Researcher: The target is an antiterminator Q family protein from Gilliamella, or possibly one domain of it: MIETKVLLKMWSNSIIASGLPNASRPTIYNAPIANRQYLLDEEVERIERAMTDLFNDSPERHSLVKSAYIHKKSCSSIAKIVNCRTDKITLMLSEAEFFIRGRVIDYFKNR

The starting antibody Fv, numbered sequentially along each chain, is: VH: EVQLQQSGAELVKAGASVKLSCPASGLTFTDYYFHWVKQRPEQGLEWIGRIDPEDGDTKFDPKFQGKATITADTSSNTAYLQLSSLTSEDTAVYYCARADGGLMDYWGQGTTLTVSS VL: DIQMTQSSSSFSVSLGDRVTITCKATEDLLYLLAWYQQKPGSAPRLLISGAVKLQTGVPSRFSGSGSGKDYTLSITSLQTEDVATYYCQQYYSGPYTFGGGTKLEIK

Folding the sequences together gives this model.
């Protein structure tokens, strides 16, 4: 399975692209994941399920993933916003990424 | 068992300073942020600021810059709030609370401060 | 700074009522909204974190909902011990701000 950070980056790309007008959306082909910037709809759905599970476990870690990947904020920027140390934010994000990896690894390891 | 046993009621003259204490037990003191919250009689809650006991870093609501100082002593597991140049507007109950970040999941019983002229 | 508004300062309620308290933020909180209960003479008690997550020991008649800037606290089948003042608080961005509070009073 590719690194979770790369997977979440592709997930973010796909979420942002889905908000564009149809004429502006990129065409997404089923090629090896290493060669793509976007996920297929089924792949996005699997990440969304993991994100829902993360929210139910920890709304705080869920918010952190959204801030880092959807809003493209660095850990140091997030730390300033939430009034926390950067190393605490870095650790919480890593925990969230590991949680997501555990939820999706069976699906993505064969791709 | 977590306890935040705040210091007792204070009656202090206007113009003076006061230092309120929040000894903590039943927890690892440096794992949490400690927040101070003001509540005037029959009023809502106002966030004053917080301290990270790990490194002594503090943050404040701008309204309390210059009024409030927050410190922590890791040898006694105690957070402190100092208020300077007291006026009648400082008459309130002051709560300490522990938090993971900004989520205050345990509160002390509060310390009543009365500022007399 | 994020401002928090609770539209009602008080409600007159009857035992057994369903009560809904609303809270509006000036910015998207990404669900980082807490609800506190405060009874006279006591410190606030955390009821709900993450807009929806019920804290341990809080009765299941309490629930939270909402997203973005708009959040609600609901109490089904109101009990006498639920008569209190309720505050929302955002913990998304410092300074951490509270709503003005909503007091429940028995008719």
């Amino acid at each position: 399975m590719i690194e979770t950070k790369v997977l979440l980056k592709m997930w973010s790309n796909s979420i942002i692209a889905s908000g564009l007008p149809n004429a502006s959306r990129p065409t997404i082909y089923n090629a090896p994941i290493a060669n793509r910037q976007y996920l297929l709809d089924e792949e996005v759905e699997r990440i969304e399920r993991a994100m829902t599970d993360l929210f139910n476990d920890s709304p705080e870690r869920h918010s952190l993933v959204k801030s880092a990947y959807i809003h493209k904020k660095s850990c140091s920027s997030i730390a300033k916003i939430v009034n926390c140390r950067t190393d605490k934010i870095t650790l919480m994000l890593s925990e969230a990424e590991f949680f997501i990896r555990g939820r999706v690894i069976d699906y993505f390891k064969n791709r | 068992e977590v306890q935040l046993q705040q210091s007792g009621a204070e009656l202090v003259k206007a113009g003076a300073s006061v230092k309120l204490s929040c000894p903590a037990s039943g927890l690892t003191f440096t794992d949490y942020y400690f927040h101070w919250v003001k509540q005037r009689p029959e009023q809502g809650l106002e966030w004053i600021g917080r301290i990270d006991p790990e490194d002594g870093d503090t943050k404040f609501d701008p309204k309390f810059q210059g009024k409030a100082t927050i410190t922590a002593d890791t040898s006694s597991n105690t957070a402190y709030l100092q208020l300077s140049s007291l006026t009648s507007e400082d008459t309130a109950v002051y709560y300490c609370a522990r938090a993971d970040g900004g989520l205050m999941d345990y509160w002390g019983q509060g310390t009543t401060l009365t500022v007399s002229s | 700074d994020i401002q928090m508004t609770q539209s009602s300062s008080s409600f007159s309620v009857s035992l057994g009522d369903r009560v809904t308290i609303t809270c509006k933020a000036t910015e998207d909180l990404l669900y980082l909204l807490a609800w506190y209960q405060q009874k006279p003479g006591s410190a606030p008690r955390l009821l709900i974190s993450g807009a929806v997550k019920l804290q341990t020991g809080v009765p299941s008649r309490f629930s939270g909902s909402g997203s973005g800037k708009d959040y609600t606290l609901s109490i089904t089948s109101l009990q006498t011990e639920d008569v209190a003042t309720y505050y929302c608080q955002q913990y998304y961005s410092g300074p951490y701000t509270f709503g003005g509070g909503t007091k429940l009073e028995i008719k």

Modeller: All structures and binding effects here are model predictions, not experimental findings.

Researcher: Is heavy Glu54 to Asp, with light Tyr92 to Asn and Gly94 to Asn, an upgrade?

Modeller: No, a large predicted downgrade. In the starting design, light Tyr92 rests on target Ile81, Gly94 makes a backbone hydrogen bond with that residue, and heavy Glu54 grazes target Arg85. The candidate has no reliable docked structure, so the cause is unclear.

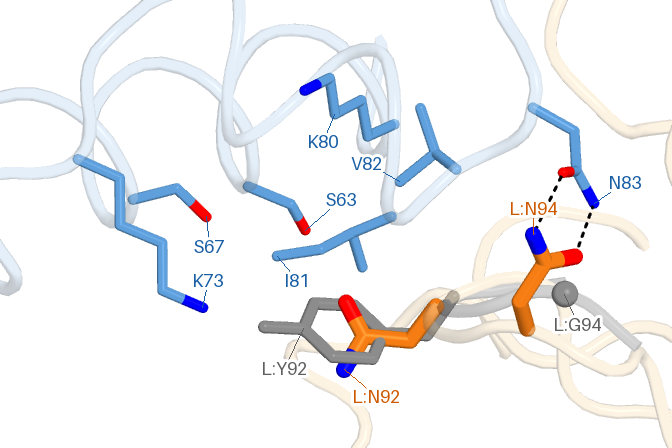
Light Gly94 to Asn and Tyr92 to Asn near target Ile81 and Val82, with old side chains gray, new ones orange and target residues blue. Each close-up shows one of several predicted models, with close polar atoms joined by dashes; the text follows the consensus of the predictions, so the two can differ.

Researcher: How does heavy Asp52 to Thr, with light Leu30 to Asn and Ser93 to Val, rank against the running best?

Modeller: Far below it in predicted binding. Heavy Asp52's salt bridge to target Arg85 becomes simple packing, as does light Ser93's hydrogen bond to the backbone of target Ile81. Light Asn30 gains a hydrogen bond to target Ser63, apparently too little to compensate.

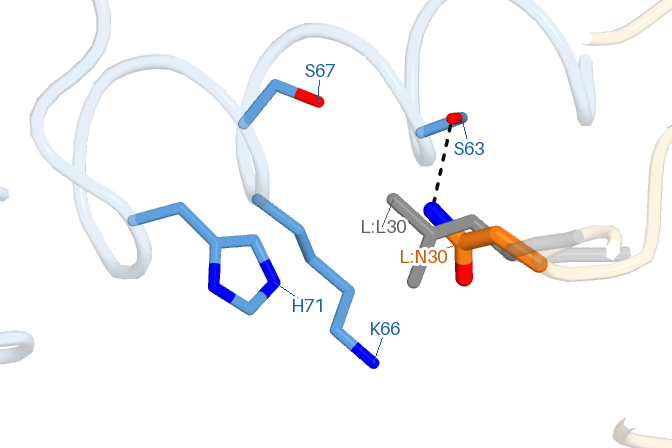
Light Leu30 to Asn near target Ser63, Ser67 and His71.

Researcher: How do heavy Met104 to Leu and light Ser93 to Ala alter recognition of the target?

Modeller: Predicted recognition worsens. Light Ala93 lies against target Ile81 but lacks the hydroxyl that bonded to its backbone. Heavy 104 makes no lasting target contact with either side chain, though it could matter indirectly.

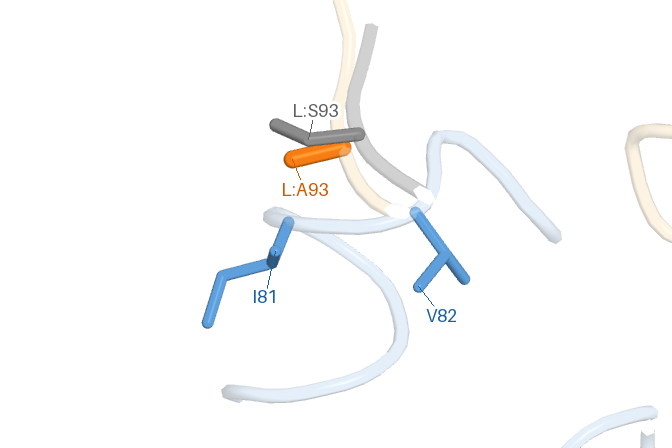
Light Ser93 to Ala beside target Ile81 and Val82.

Researcher: What is the expected affinity change for heavy Asp100 to Arg with light Gly50 to Pro?

Modeller: A large predicted decrease, with no dependable pose. Heavy Asp100 pairs with target Lys88, which could repel an arginine. Light Gly50, in CDR-L2, skims target Phe55 and Pro59, and proline might distort that loop.

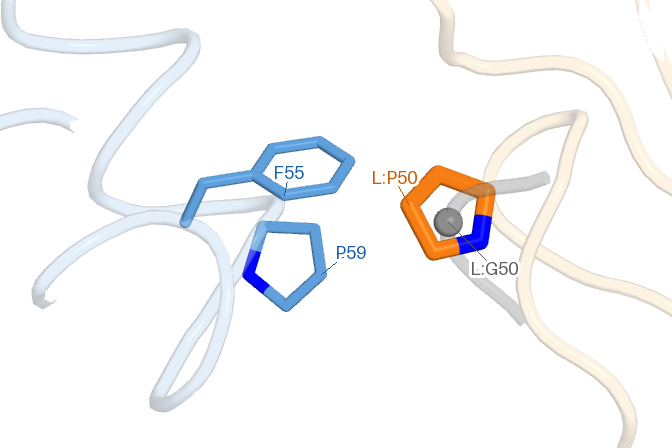
Light Gly50 to Pro beside target Phe55 and Pro59.

Researcher: Would light Gly50 to Glu and Tyr92 to Met disrupt binding?

Modeller: Yes, severe disruption is predicted, and the placement is again uncertain. Glutamate would bring charge beside the nonpolar target Phe55 and Pro59, while methionine removes the ring resting on target Ile81. Either could contribute.

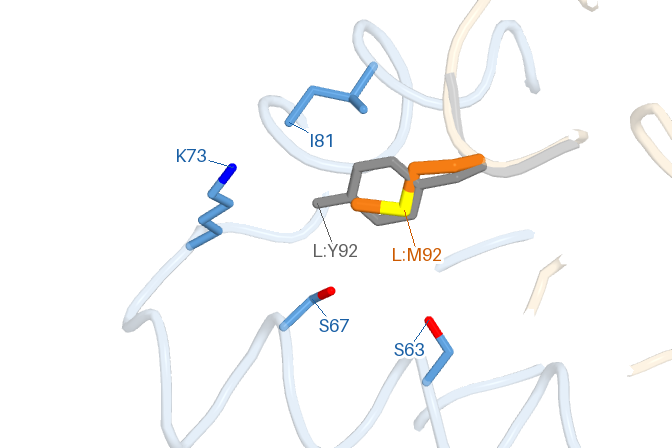
Light Tyr92 to Met, laid onto the earlier design's pose, near target Ser67 and Ile81.

Researcher: Is heavy Glu54 to Arg with light Ser93 to Ala an upgrade?

Modeller: Yes, a predicted upgrade, and both edits enter the running best. Where heavy Glu54 only brushed target Arg85, arginine lies against it despite their like charges and forms a salt bridge with target Asp87. Light Ala93 again trades a hydrogen bond for packing on target Ile81. The new bridge is a plausible source of the gain, though it is not tested alone.

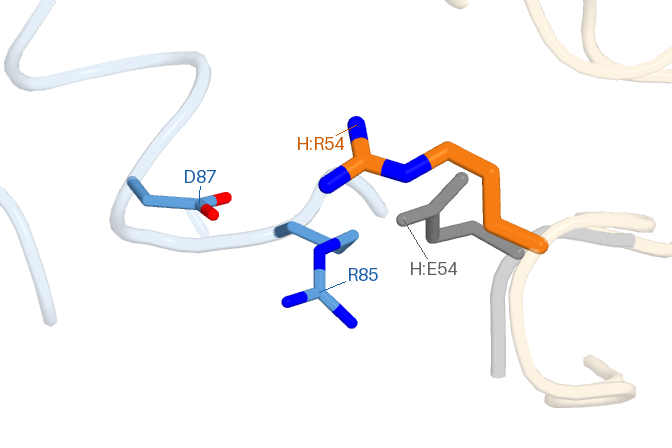
Heavy Glu54 to Arg beside target Arg85 and Asp87.

Researcher: Where does light Gly50 to Arg with Val52 to Thr rank?

Modeller: Far below the running best in predicted binding, with no trustworthy pose. Threonine makes light 52 more polar where valine leans on target Phe55. Arginine may be too bulky for the space that light Gly50 leaves beside target Phe55 and Pro59.

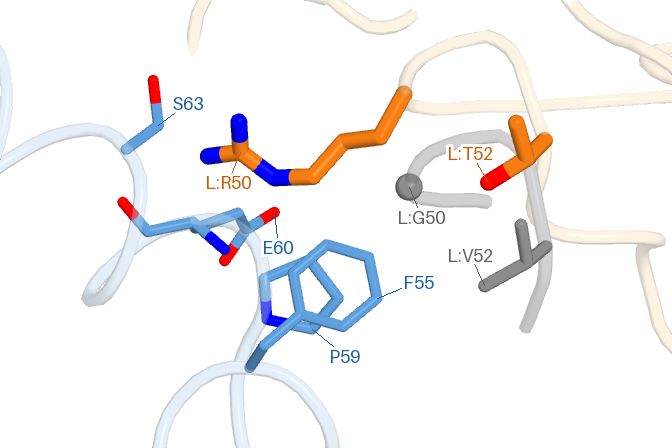
Light Gly50 to Arg and Val52 to Thr near target Phe55 and Pro59.

Researcher: What do heavy Asp100 to Pro and light Ala93 back to Ser do to recognition?

Modeller: It is predicted to worsen. Light Ser93 recovers its hydrogen bond to the backbone of target Ile81, but heavy Pro100 offers target Lys88 only a backbone hydrogen bond in place of a salt bridge. Light Tyr31 also loses contact with target His62. Proline may constrain CDR-H3 awkwardly.

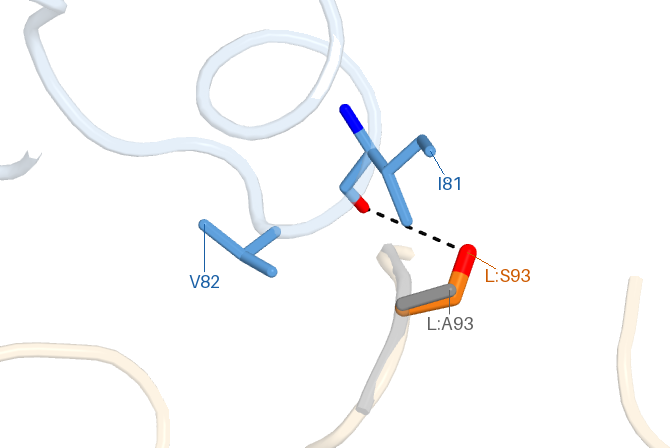
Light Ala93 to Ser beside target Ile81 and Val82.

Researcher: What affinity change is expected from heavy Lys59 to Gln and Leu103 to Arg?

Modeller: A large predicted decrease. Heavy Gln59 hydrogen-bonds to target Asn83, where lysine simply packed, and heavy Arg50 gains a bond there too. Heavy Arg103, like the leucine, hardly reaches target Glu60. These contacts do not explain the drop.

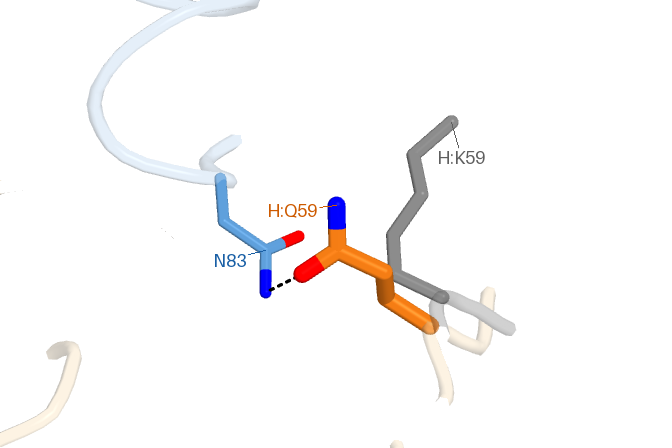
Heavy Lys59 to Gln beside target Asn83.

Researcher: Would heavy Arg54 to Trp, with light Gly50 to Ala and Tyr96 to Thr, disrupt binding?

Modeller: Yes, binding is predicted to weaken. Light Ala50 settles against target Phe55 and Pro59, so a methyl group seems to fit. But heavy Trp54 gives up the bridge to target Asp87, and light Thr96 loses the hydrogen bond to the backbone of target Val82. Heavy Tyr33 also comes away from target Cys84, Arg85 and Lys88.

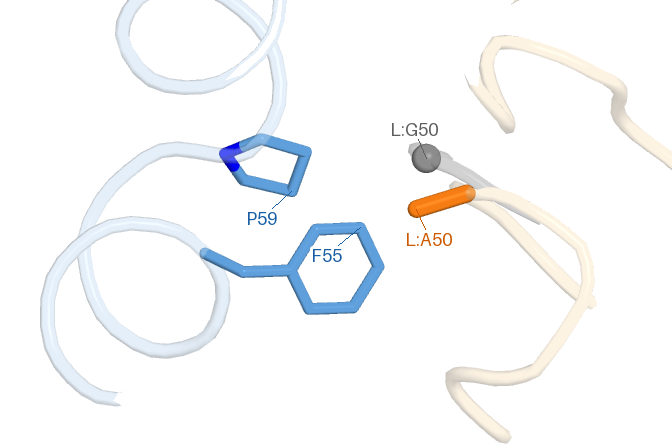
Light Gly50 to Ala beside target Phe55 and Pro59.

Researcher: Is heavy Tyr33 to Ser with light Leu30 to Tyr an upgrade?

Modeller: No, a predicted downgrade. Heavy Tyr33, in CDR-H1, lies on target Cys84 and Lys88 and hydrogen-bonds to the backbone of Arg85. Serine keeps none of this, probably because it is too short. Light Tyr30 only grazes target Ser63, so its added bulk brings little contact.

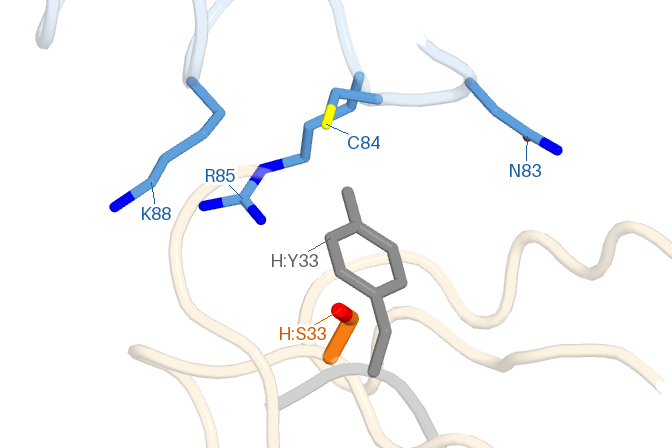
Heavy Tyr33 to Ser near target Cys84, Arg85 and Lys88.

Researcher: How does heavy Asp100 to Ser and Gly101 to Met, with light Tyr92 to Phe, rank?

Modeller: Above the running best in predicted binding, so all three edits carry forward. Heavy Gly101 in CDR-H3 scarcely met the target, whereas methionine nestles against target Val82, Cys84 and Met92. Covering that nonpolar patch may outweigh the salt bridge to target Lys88 that heavy Ser100 gives up. Light 92 now touches only lightly, whether tyrosine or phenylalanine.

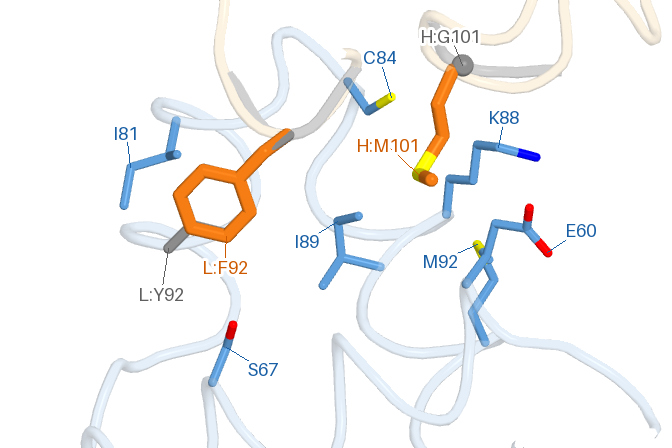
Heavy Gly101 to Met and light Tyr92 to Phe, with target Ile81, Cys84, Lys88 and Met92.

Researcher: How is recognition altered by heavy Arg50 to Asn and Asp52 to Asn, with light Phe92 to Met?

Modeller: It is predicted to worsen sharply. Heavy Arg50 loses its hydrogen bond to the backbone of target Asn83, and Asp52 its salt bridge to target Arg85. The short, neutral asparagines only brush those residues, which likely loosens CDR-H2's hold on this target loop. Light Met92 stays in faint contact with target Ile81 and Val82.

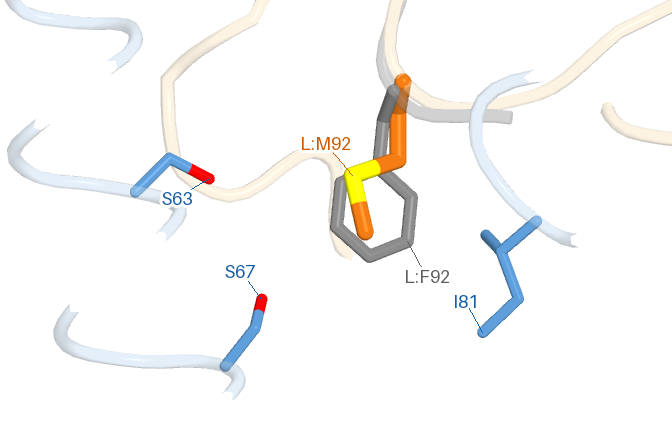
Light Phe92 to Met near target Ser63, Ser67 and Ile81.

Researcher: What is the expected affinity change for light Val52 to Ile and Ala93 to Val?

Modeller: A predicted decrease. Both larger side chains keep their partners, light 52 on target Phe55 and light 93 on target Ile81. Light Phe92 even gains packing on target Val82, so the contacts leave the loss unexplained.

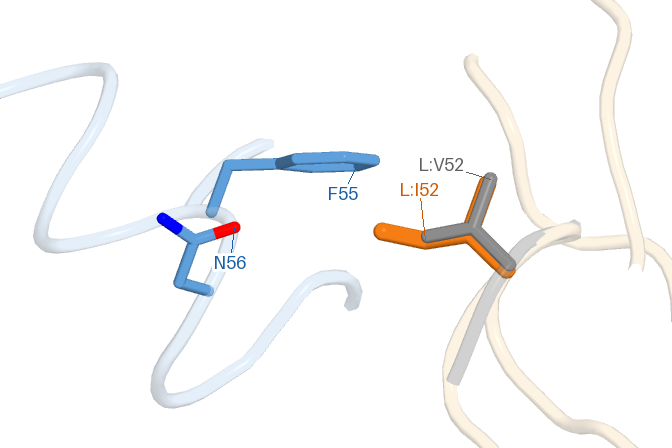
Light Val52 to Ile beside target Phe55 and Asn56.

Researcher: Would light Val52 to Thr and Phe92 to Trp disrupt binding?

Modeller: No, they enhance predicted binding, and both join the running best. In CDR-L3, light Trp92 presses on target Ser67, Ile81 and Val82, which phenylalanine only skimmed. Light Leu30 gains a backbone hydrogen bond to target Ser63, while Thr52 eases off target Phe55 and Ala93 off target Ile81. The broader ring probably fills the site better. Thr52 is tolerated here, which points to light Arg50 as the trouble in their earlier pairing.

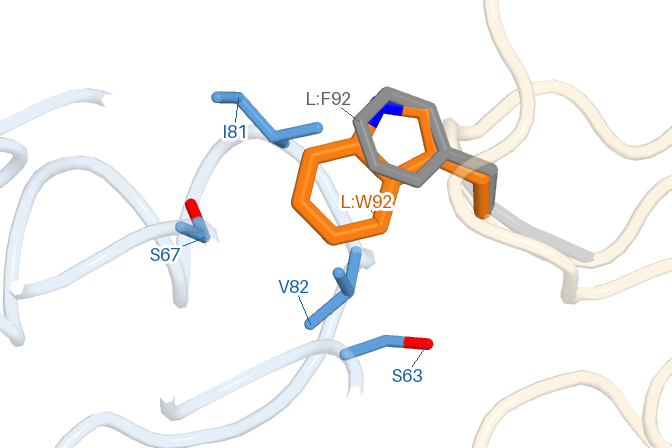
Light Phe92 to Trp near target Ser67, Ile81 and Val82.

Researcher: Is light Tyr31 to Phe with Gly50 to Asp an upgrade?

Modeller: No, a large predicted downgrade, without a credible pose. Light Tyr31 lies on target Phe55 and His62, and phenylalanine keeps its ring but drops the hydroxyl. Light Asp50 is the likelier cause, since every charged replacement there accompanies a lost pose, though always with another edit.

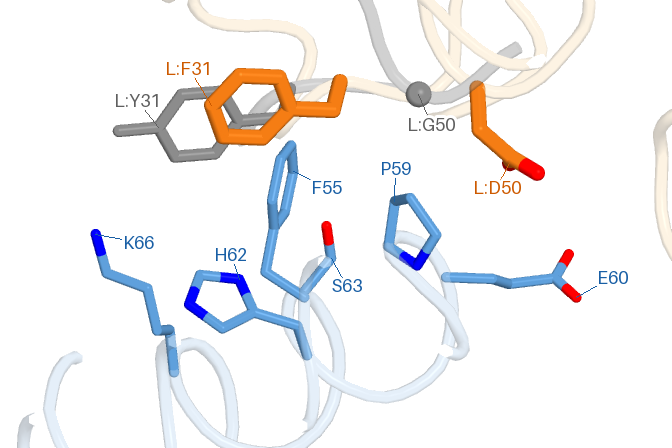
Light Tyr31 to Phe and Gly50 to Asp near target Phe55, Pro59 and His62.

Researcher: Which design is best overall?

Modeller: The one carrying heavy Arg54, Ser100 and Met101 with light Thr52, Trp92 and Ala93. It is predicted to bind far better than the start, through a confidently modelled interface: VH: EVQLQQSGAELVKAGASVKLSCPASGLTFTDYYFHWVKQRPEQGLEWIGRIDPRDGDTKFDPKFQGKATITADTSSNTAYLQLSSLTSEDTAVYYCARASMGLMDYWGQGTTLTVSS VL: DIQMTQSSSSFSVSLGDRVTITCKATEDLLYLLAWYQQKPGSAPRLLISGATKLQTGVPSRFSGSGSGKDYTLSITSLQTEDVATYYCQQYWAGPYTFGGGTKLEIK

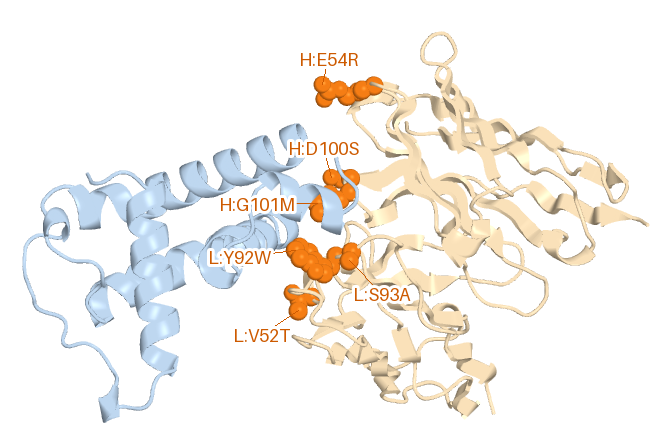
The whole final complex, with the target pale blue, the binder pale orange and side chains that differ from the start as orange spheres.

Researcher: What does this target want from a binder?

Modeller: Around the target loop from Asn83 to Arg85, the predictions favor long or charged side chains and a ring. Heavy Arg50 bonds to the backbone of target Asn83, and Lys59 packs on that residue. Heavy Asp52 pairs with target Arg85, Arg54 pairs with target Asp87, and Tyr33 covers target Cys84 and Lys88.

On the neighboring helices they favor generous nonpolar packing, with heavy Met101 on target Val82, Cys84 and Met92, and light Trp92 on target Ser67, Ile81 and Val82. Light Tyr31 covers target Phe55 and His62. Light Tyr91 hydrogen-bonds to target Glu60, while light Lys53, Gly94 and Tyr96 bond to the target backbone at Asp57, Ile81 and Val82.

They disfavor charge or proline at light 50, valine at light 93, shrinking heavy Tyr33 or light Tyr96, and neutralizing heavy Arg50 and Asp52. The salt bridge to target Lys88 appears dispensable when heavy Met101 is present. Every candidate combines edits, so each preference remains an inference.